Designing an antibody against ribosomal protein uL30

The surface this antibody Fv covers spans a positively charged loop, a helix bearing arginines and a histidine, and a strand ending in two glutamates. It belongs to uL30, a protein of the bacterial large ribosomal subunit.

Target sequence: MAEKKKSKLKITLVKSLIGRPETQRRTVRALGLTRMHQTVEQNDVPQIRGMVNRIRHLVKVEEA

Starting antibody: VH: EVQLVESGGGLVQPGGSLRLSCAASEITKSIYDSRWVRQAPGKGLEWVSDIFLSSITNYADSVKGRFSISRDNSKNTMYLQMSDLRAEDTAVYYCARETESLPNVLAVWGQGTTVTVSS VL: DIQMTQSPASLSASVGDRVTISCQASQDVFDDLNWYQHKPGRAPKLLIFDASKLHTGVPSRFSGSGSGTHFTLTISSLQPEDIATYYCLQSDGPHITFGGGTKVEIK

Predicted complex (target, then binder):
């Protein structure tokens, strides 16, 4: 079986969601982020990159 | 502390091309939001382009289709390929990015490289 | 795009004066507003981030306030080295926008 390196993104919520538009809150929640300073891992795929880009001012991103 | 150094500026005729480089002094595994910002003579600061992750790029409307941002992580260097240059692209071009301690804040800036577009 | 309007465009004041610069956003940017000092021939320098937080190494005479759509940068006692152009920057979302700048001069 050919080895395939799984690309992962580590996404950390670094800004408060209080008062923010529902569209931003919904995107953050859809990534699995519910608390300040929480980190999640997500597959590095176009759908996830698009979501992260829309809220990139709220998160810090690292390649896992 | 990371340092950013821009290069590649110069004098070019309208319709010409230039490639700007922004070299960072430290290699990092974090993927930072990295941006180009310019200042035309007598004008304020204007965002030009940014690159986030390896493939998410954004451009100001005034440069869309003419400028292309890219990054070579092995060289710790970001690039701005400028094509079809116009007089209004004359400016000092800065690169800027966040730091580990200040995510999502443009805290580190280069000293700038000057692009002059003149016939 | 979010438009940022700074006022005044320029001002002239004496050493020791209290200086206030304002920045108005065309829509709510929450506390996603930063202030920069820019001197000719030098890199822009971060002063204030997240509307009111003082960046490390910045003199305490600088302060920021506001949220939402209206923000101010205050220099409590203007010094000769504060001659510069000051910019606000909104970072609410992937597109960032600078204000038009405020040039500060000494009389």
């Amino acid at each position: 079986m050919a080895e395939k390196k799984k690309s992962k993104l580590k996404i950390t919520l670094v800004k408060s969601l209080i008062g923010r538009p529902e569209t931003q809150r919904r995107t953050v929640r859809a990534l699995g982020l519910t608390r300040m300073h929480q980190t999640v891992e997500q597959n590095d795929v176009p759908q996830i990159r698009g979501m992260v880009n829309r809220i990139r001012h709220l998160v810090k991103v690292e390649e896992a | 502390e990371v340092q950013l150094v821009e290069s590649g500026g110069g004098l070019v005729q309208p319709g010409g091309s230039l490639r700007l480089s922004c070299a960072a002094s430290e290699i990092t595994k974090s993927i930072y939001d990295s941006r180009w910002v310019r200042q035309a003579p007598g004008k304020g600061l204007e965002w030009v382009s940014d690159i986030f992750l390896s493939s998410i790029t954004n451009y100001a409307d005034s440069v869309k289709g003419r400028f292309s941002i890219s990054r070579d992580n092995s060289k710790n260097t970001m690039y701005l390929q400028m094509s079809d240059l116009r007089a209004e692209d004359t400016a000092v071009y800065y690169c800027a990015r966040e730091t580990e301690s200040l995510p999502n804040v443009l805290a580190v800036w280069g000293q700038g490289t000057t692009v002059t577009v003149s016939s | 795009d979010i438009q940022m309007t700074q006022s005044p465009a320029s001002l002239s004041a004496s050493v020791g004066d209290r200086v206030t610069i304002s920045c108005q956003a065309s829509q709510d940017v929450f506390d996603d507003l930063n202030w920069y000092q820019h001197k000719p021939g030098r890199a822009p320098k971060l002063l204030i981030f997240d509307a009111s937080k003082l960046h490390t190494g910045v003199p305490s005479r600088f302060s920021g306030s506001g949220s939402g759509t209206h923000f101010t940068l205050t220099i409590s006692s203007l010094q000769p080295e504060d001659i510069a152009t000051y910019y606000c920057l909104q970072s609410d979302g992937p597109h960032i926008t600078f204000g038009g700048g405020t040039k500060v001069e000494i009389k």

Every structure and effect on binding here comes from computation, not experiment. Numbering runs sequentially along each chain, following no antibody scheme. Antibody residues are marked heavy-chain or light-chain; all others are the target's. Each variant is compared with the parent sequence, the best design so far.

1. True or false: swapping heavy-chain Leu53 to Ser and Ile56 to Phe, with light-chain Phe30 to Pro and Asp50 to Leu, changes predicted binding very little? The heavy-chain pair touch Arg49, the original phenylalanine covers Gly19 through Pro21, and the aspartate pairs with Lys15. False; predicted binding deteriorates sharply. No reliable pose emerges, so blaming lost packing and charge pairing remains a guess.

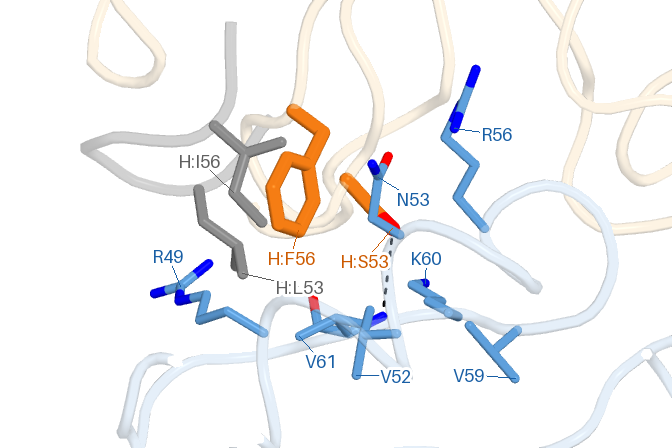
Heavy-chain Leu53 to Ser and Ile56 to Phe near Arg49 and Asn53, with old side chains gray, new ones orange and target residues blue. The close-ups each come from a single predicted structure, whose polar contacts are dashed; some don't hold up in repeat predictions, and the text doesn't count them.

2. Does swapping heavy-chain Phe52 to Tyr and Leu53 to Ala bring stronger predicted binding? The phenylalanine rests against Val52, Arg56 and Val61, the leucine against Arg49. No, predicted binding weakens greatly. The antibody cannot be placed with confidence, leaving the cause unclear.

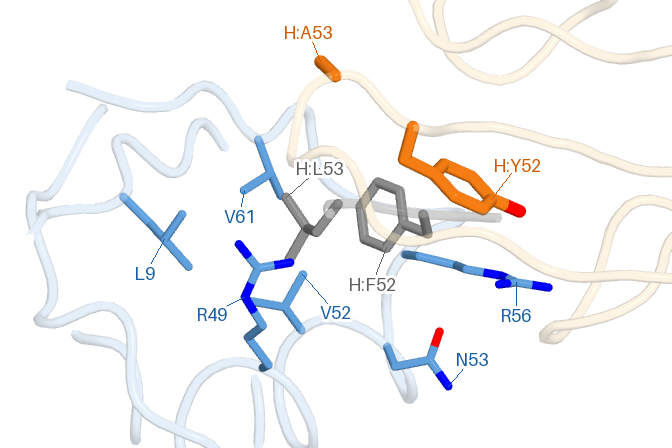
Heavy-chain Phe52 to Tyr and Leu53 to Ala near Arg49, Val52 and Arg56.

3. Light-chain Asp92 forms a salt bridge with Arg20 and a hydrogen bond with His57. Does swapping it to Asn favor modelled binding or disfavor it? The prediction favors it, and this becomes the parent sequence. The asparagine only grazes Arg20, Gln24 and His57, so its contacts do not explain the gain. Perhaps a neutral amide eases repulsion among the light-chain aspartates.

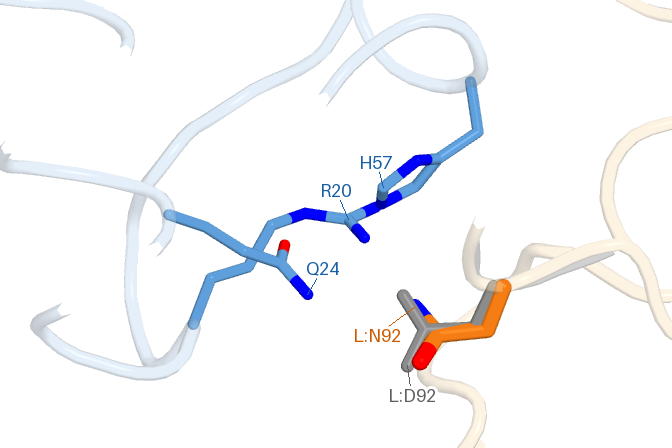
Light-chain Asp92 to Asn near Arg20, Gln24 and His57.

4. How would heavy-chain Leu53 to Met, with light-chain Phe30 to Thr, Asp31 to Leu and Pro94 to Ala, change engagement? In order, the old residues meet Leu9, Arg49 and Val61; Gly19 through Pro21; Lys15 and Arg20; and Arg56. Modelled engagement weakens severely. There is no trustworthy pose, though losing both a ring and an acid beside the basic loop could be costly.

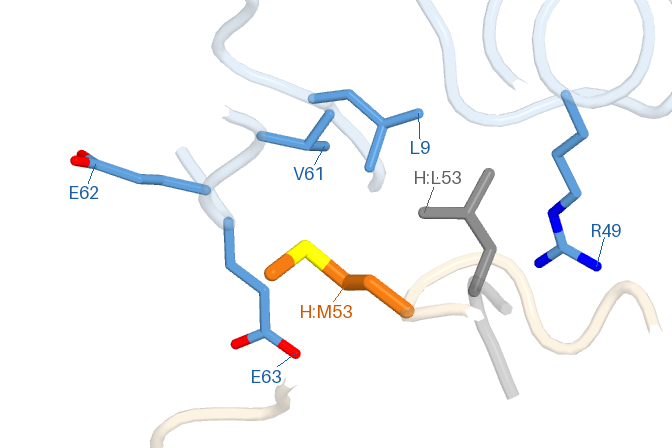
Heavy-chain Leu53 to Met, overlaid on the earlier pose, near Leu9, Arg49 and Val61.

5. True or false: heavy-chain Phe52 to Ile and Asn104 to Thr make little difference? The ring touches Val52, Asn53 and Arg56; the asparagine bonds to the His57 backbone. False; predicted binding improves, and both swaps are kept. Isoleucine touches Arg56 and threonine His57. Heavy-chain Ile31 gains backbone hydrogen bonds to Arg56 and Val61, while heavy-chain Asp50 loses its salt bridge to Arg56. Less bulk may let the neighboring loop settle against the strand, although neither swap is tested alone.

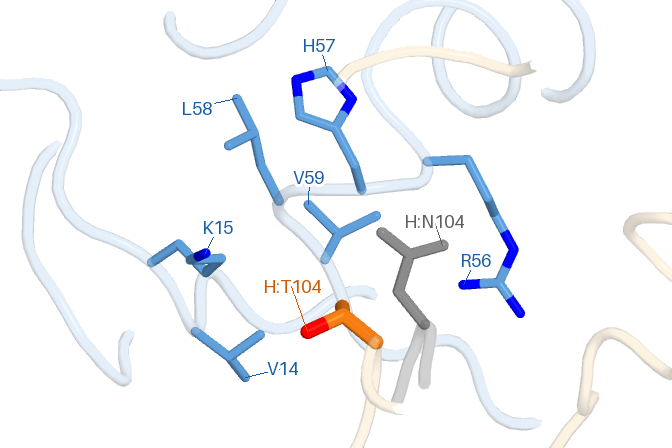
Heavy-chain Asn104 to Thr near Lys15 and His57.

6. Do heavy-chain Asp33 to Thr and light-chain Asp32 to Pro strengthen predicted binding? The first acid pairs with Arg56, the second with Lys15 and Arg20. No, computed binding weakens. Threonine merely brushes Arg56, proline makes no lasting contact, and the pose shifts, breaking backbone bonds to the strand. The acids probably help position the antibody.

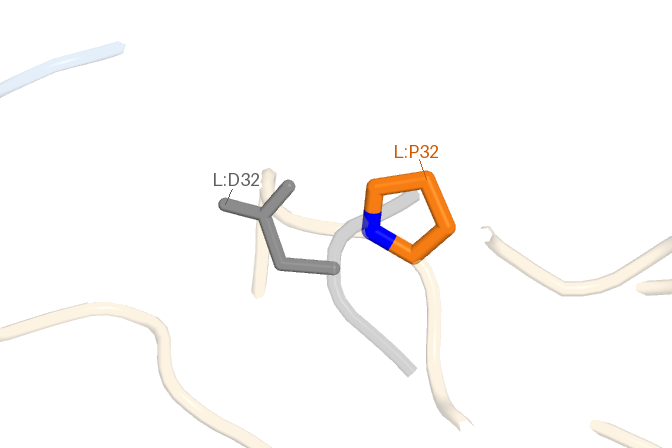
Light-chain Asp32 to Pro, with the old binder overlaid on the new pose and no target residue within drawing distance.

7. Do heavy-chain Lys29 to Leu and Ile56 to Phe, with light-chain Asp32 to Tyr and Asp50 to Ser, favor computed binding or disfavor it? The lysine bonds backbone to backbone with Glu63, the isoleucine touches Asn53, and both acids pair with Lys15. They strongly disfavor it in the model. The pose shifts, with phenylalanine against the helix and tyrosine against Lys15, but this packing apparently cannot replace the lost salt bridges and backbone bonds.

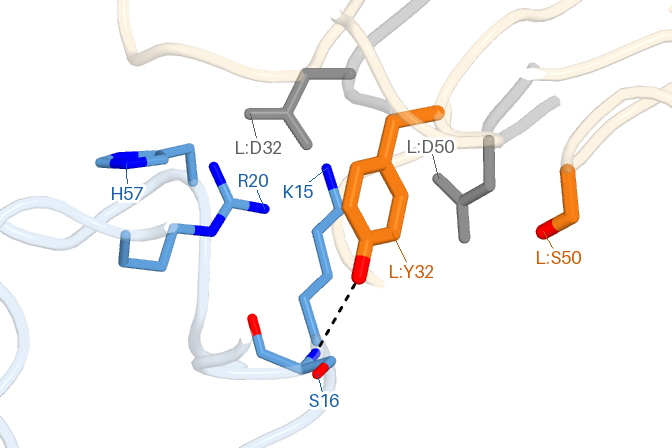
Light-chain Asp32 to Tyr and Asp50 to Ser near Lys15, Ser16 and Arg20.

8. How would heavy-chain Lys29 to Ala, Tyr32 to Ile, Asp33 to Asn and Leu53 to Asp alter engagement? The lysine bonds to Glu63, the tyrosine skims Arg56, the aspartate pairs with Arg56, and the leucine nestles among Val52, Asn53, Arg56 and Val61. Predicted engagement weakens. That salt bridge and the backbone bonds to the strand disappear, and the new aspartate lies near Asp44 and Glu63, which probably repel it.

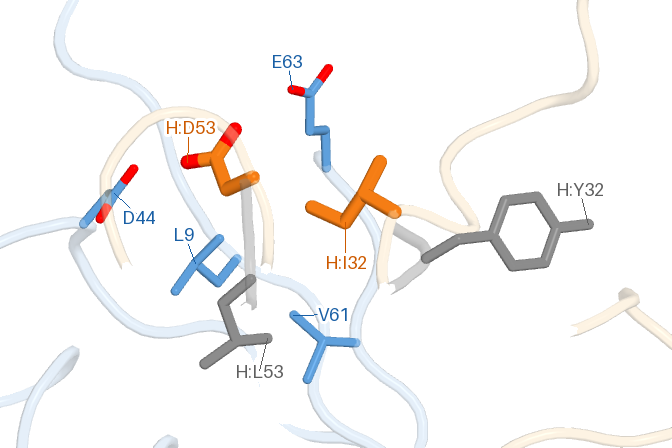
Heavy-chain Leu53 to Asp and Tyr32 to Ile near Asp44, Val61 and Glu63, with the old binder overlaid on the new pose.

9. True or false: heavy-chain Lys29 to Phe, Ile52 to Phe, Glu100 to Lys and Thr104 to His leave modelled binding much the same? The old residues contact Glu63, Arg56, Lys60 and His57, respectively. False; computed binding falls steeply. Histidine bonds to the backbones of Arg56 and Val59, but the pose moves. Losing the Lys60 salt bridge and the backbone bonds of heavy-chain positions 29 and 31 likely outweighs that gain.

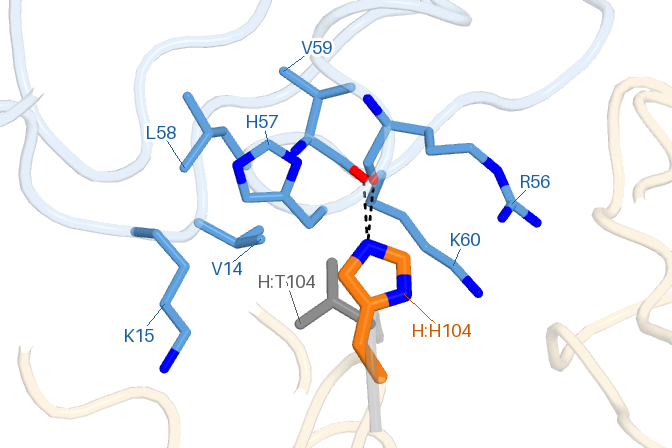
Heavy-chain Thr104 to His near Arg56, His57 and Val59.

10. Do heavy-chain Tyr32 to Leu and light-chain Asp32 to Glu yield tighter predicted binding? The tyrosine hardly reaches Arg56, while the aspartate bridges Lys15 and Arg20. No, binding is expected to weaken. Glutamate keeps both bridges, yet heavy-chain Lys29 loses Glu63 and heavy-chain Glu100 loses its pairing with Lys60. Either the longer acid or the missing ring might disturb the fit along the strand.

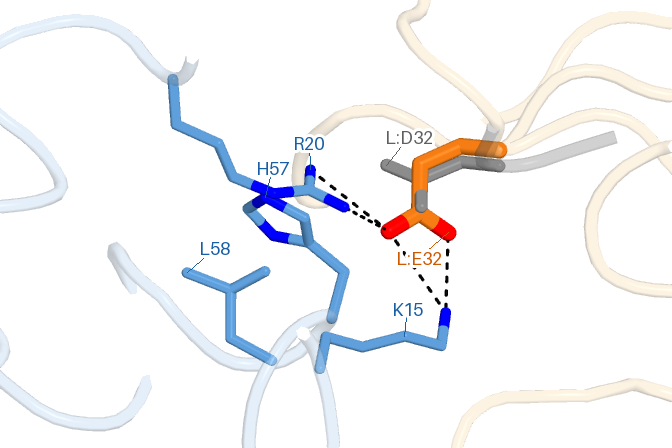
Light-chain Asp32 to Glu near Lys15 and Arg20.

11. Do heavy-chain Ser34 to Met, Ser54 to Lys and Glu98 to Gly, with light-chain Phe30 to Tyr, help modelled binding or hinder it? Only the phenylalanine has consistent contacts, covering Gly19 through Pro21. They are predicted to help, and all four enter the parent sequence. Tyrosine covers the same patch, lysine forms a salt bridge with Glu63, and hydrogen bonds to Arg49 and His57 appear elsewhere. The new charge pair plausibly contributes, but no swap can be credited alone.

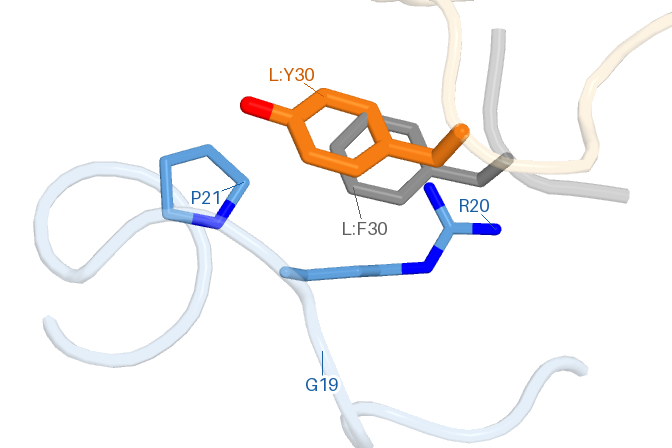
Light-chain Phe30 to Tyr near Gly19, Arg20 and Pro21.

12. What would heavy-chain Tyr32 to Lys and light-chain Asp32 to Ile do to engagement? The tyrosine still grazes Arg56, and the aspartate holds Lys15 and Arg20. Modelled engagement weakens. Lysine finds no stable partner, isoleucine leans on Arg20 and His57, and backbone bonds to the strand are lost. Nonpolar contact seems a poor substitute for two salt bridges.

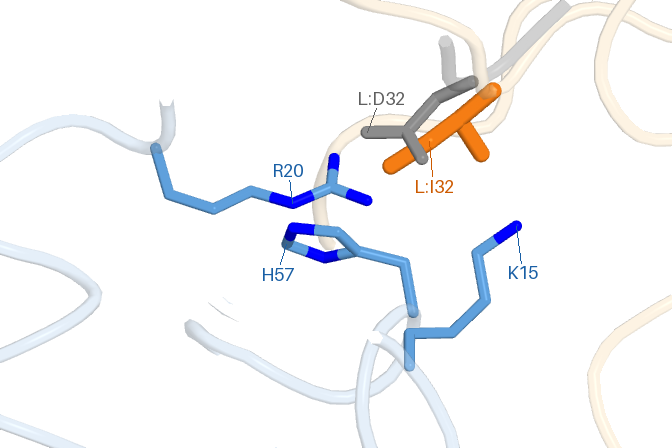
Light-chain Asp32 to Ile near Lys15, Arg20 and His57.

13. True or false: heavy-chain Leu53 to Asp and Ile56 to Arg, with light-chain Asp31 to Gly and Asp50 to Asn, scarcely affect computed binding? The leucine lies between helix and strand, the isoleucine touches Asn53, and both acids pair with Lys15, the first also with Arg20. False; predicted binding deteriorates greatly. Arginine still touches Asn53 and asparagine hydrogen-bonds to Lys15, but the leucine's packing and three salt bridges vanish, which likely explains the drop.

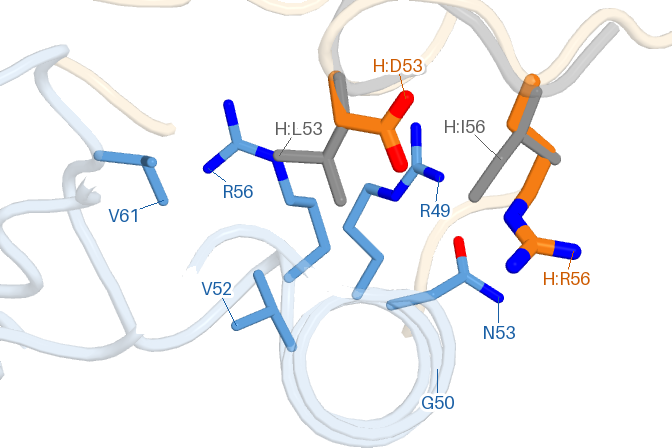
Heavy-chain Leu53 to Asp and Ile56 to Arg near Arg49, Asn53 and Arg56.

14. Does stronger predicted binding follow from heavy-chain Lys29 to Phe and light-chain Tyr30 to Phe? The lysine's backbone bonds to Glu63, and the tyrosine covers Gly19 through Pro21. No, computed binding is far weaker. The light-chain ring keeps its contacts, whereas heavy-chain positions 29 and 31 lose their backbone bonds. Those bonds coexist with light-chain Phe30 in variant 5, so suspicion falls on the heavy-chain swap.

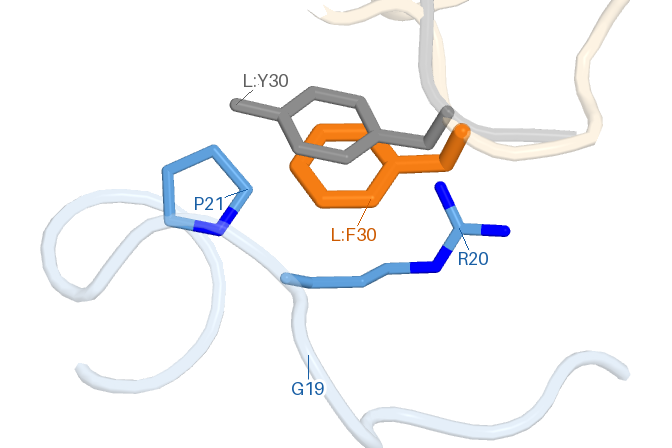
Light-chain Tyr30 to Phe near Gly19, Arg20 and Pro21.

15. Do heavy-chain Ile52 to Phe and Thr104 to Asn, with light-chain Tyr30 to Phe and Asn92 to Asp, favor modelled binding or disfavor it? Isoleucine touches Arg56, tyrosine covers the loop, and the other two bond to His57. The prediction disfavors these reversions. Aspartate regains Arg20, but Arg56 loses its bond to heavy-chain Ile31 and its packing against heavy-chain Asp33 and Leu53. The restored heavy-chain ring may crowd that arrangement.

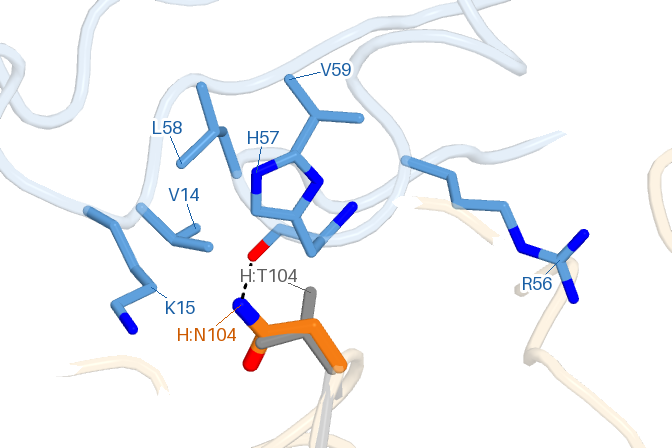
Heavy-chain Thr104 to Asn near Arg56 and His57.

16. How would heavy-chain Ser30 to Lys and Thr104 to Arg, with light-chain Asp31 to Gln and Pro94 to Asn, change engagement? Serine skims Val61 and Glu62, threonine bonds to His57, aspartate bridges Lys15 and Arg20, and proline touches Asn53. Predicted engagement weakens sharply. Glutamine loses both bridges, and arginine lies against Arg56 and His57 without the hydrogen bond. Extra positive charge probably suits this basic patch poorly.

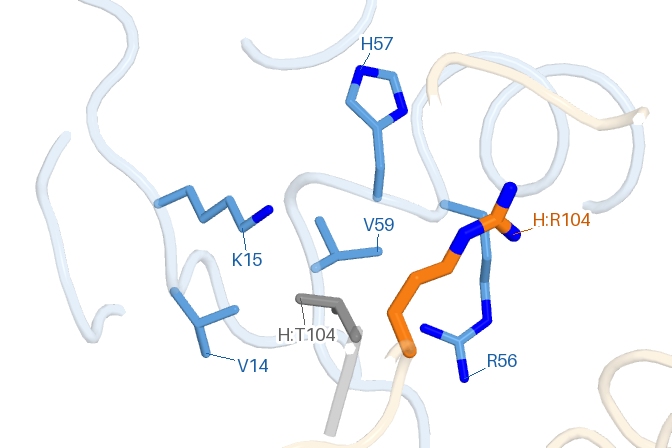
Heavy-chain Thr104 to Arg near Lys15, Arg56 and His57.

The best design is variant 11, with a confidently modelled interface and far better predicted binding than the start. It carries heavy-chain Ser34 to Met, Phe52 to Ile, Ser54 to Lys, Glu98 to Gly and Asn104 to Thr, plus light-chain Phe30 to Tyr and Asp92 to Asn.

Final sequence: VH: EVQLVESGGGLVQPGGSLRLSCAASEITKSIYDMRWVRQAPGKGLEWVSDIILKSITNYADSVKGRFSISRDNSKNTMYLQMSDLRAEDTAVYYCARGTESLPTVLAVWGQGTTVTVSS VL: DIQMTQSPASLSASVGDRVTISCQASQDVYDDLNWYQHKPGRAPKLLIFDASKLHTGVPSRFSGSGSGTHFTLTISSLQPEDIATYYCLQSNGPHITFGGGTKVEIK

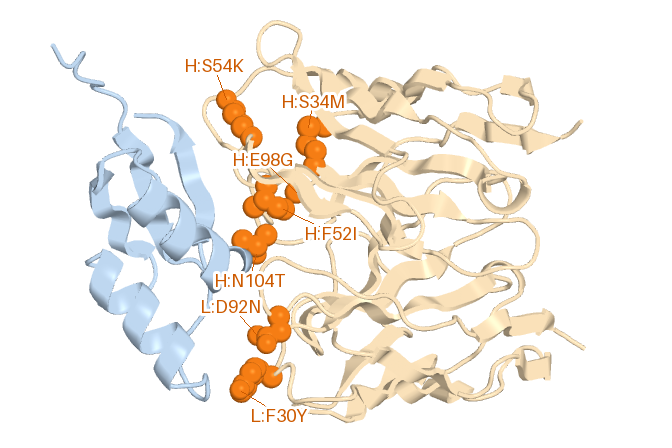
The final complex, with the target pale blue, the binder pale orange and side chains that differ from the start as orange spheres.

So what does this target want? Most swaps come in groups, so individual preferences are inferred. At the basic loop, the predictions favor aspartates at light-chain 31, 32 and 50 facing Lys15 and Arg20, and an aromatic ring at light-chain 30. Beside His57, they favor small neutral polar residues at light-chain 92 and heavy-chain 104. Around Arg56, they favor heavy-chain Asp33 with aliphatic heavy-chain Ile52 and Leu53. Along the strand, they favor backbone bonds from heavy-chain Lys29 and Ile31, with heavy-chain Lys54 facing Glu63.

The predictions argue against trading the aspartates that hold Lys15 for packing, placing an acid at heavy-chain 53, or putting rings at heavy-chain 29 and 52. Above all, they disfavor changes that gain a local contact while breaking the backbone bonds to the strand.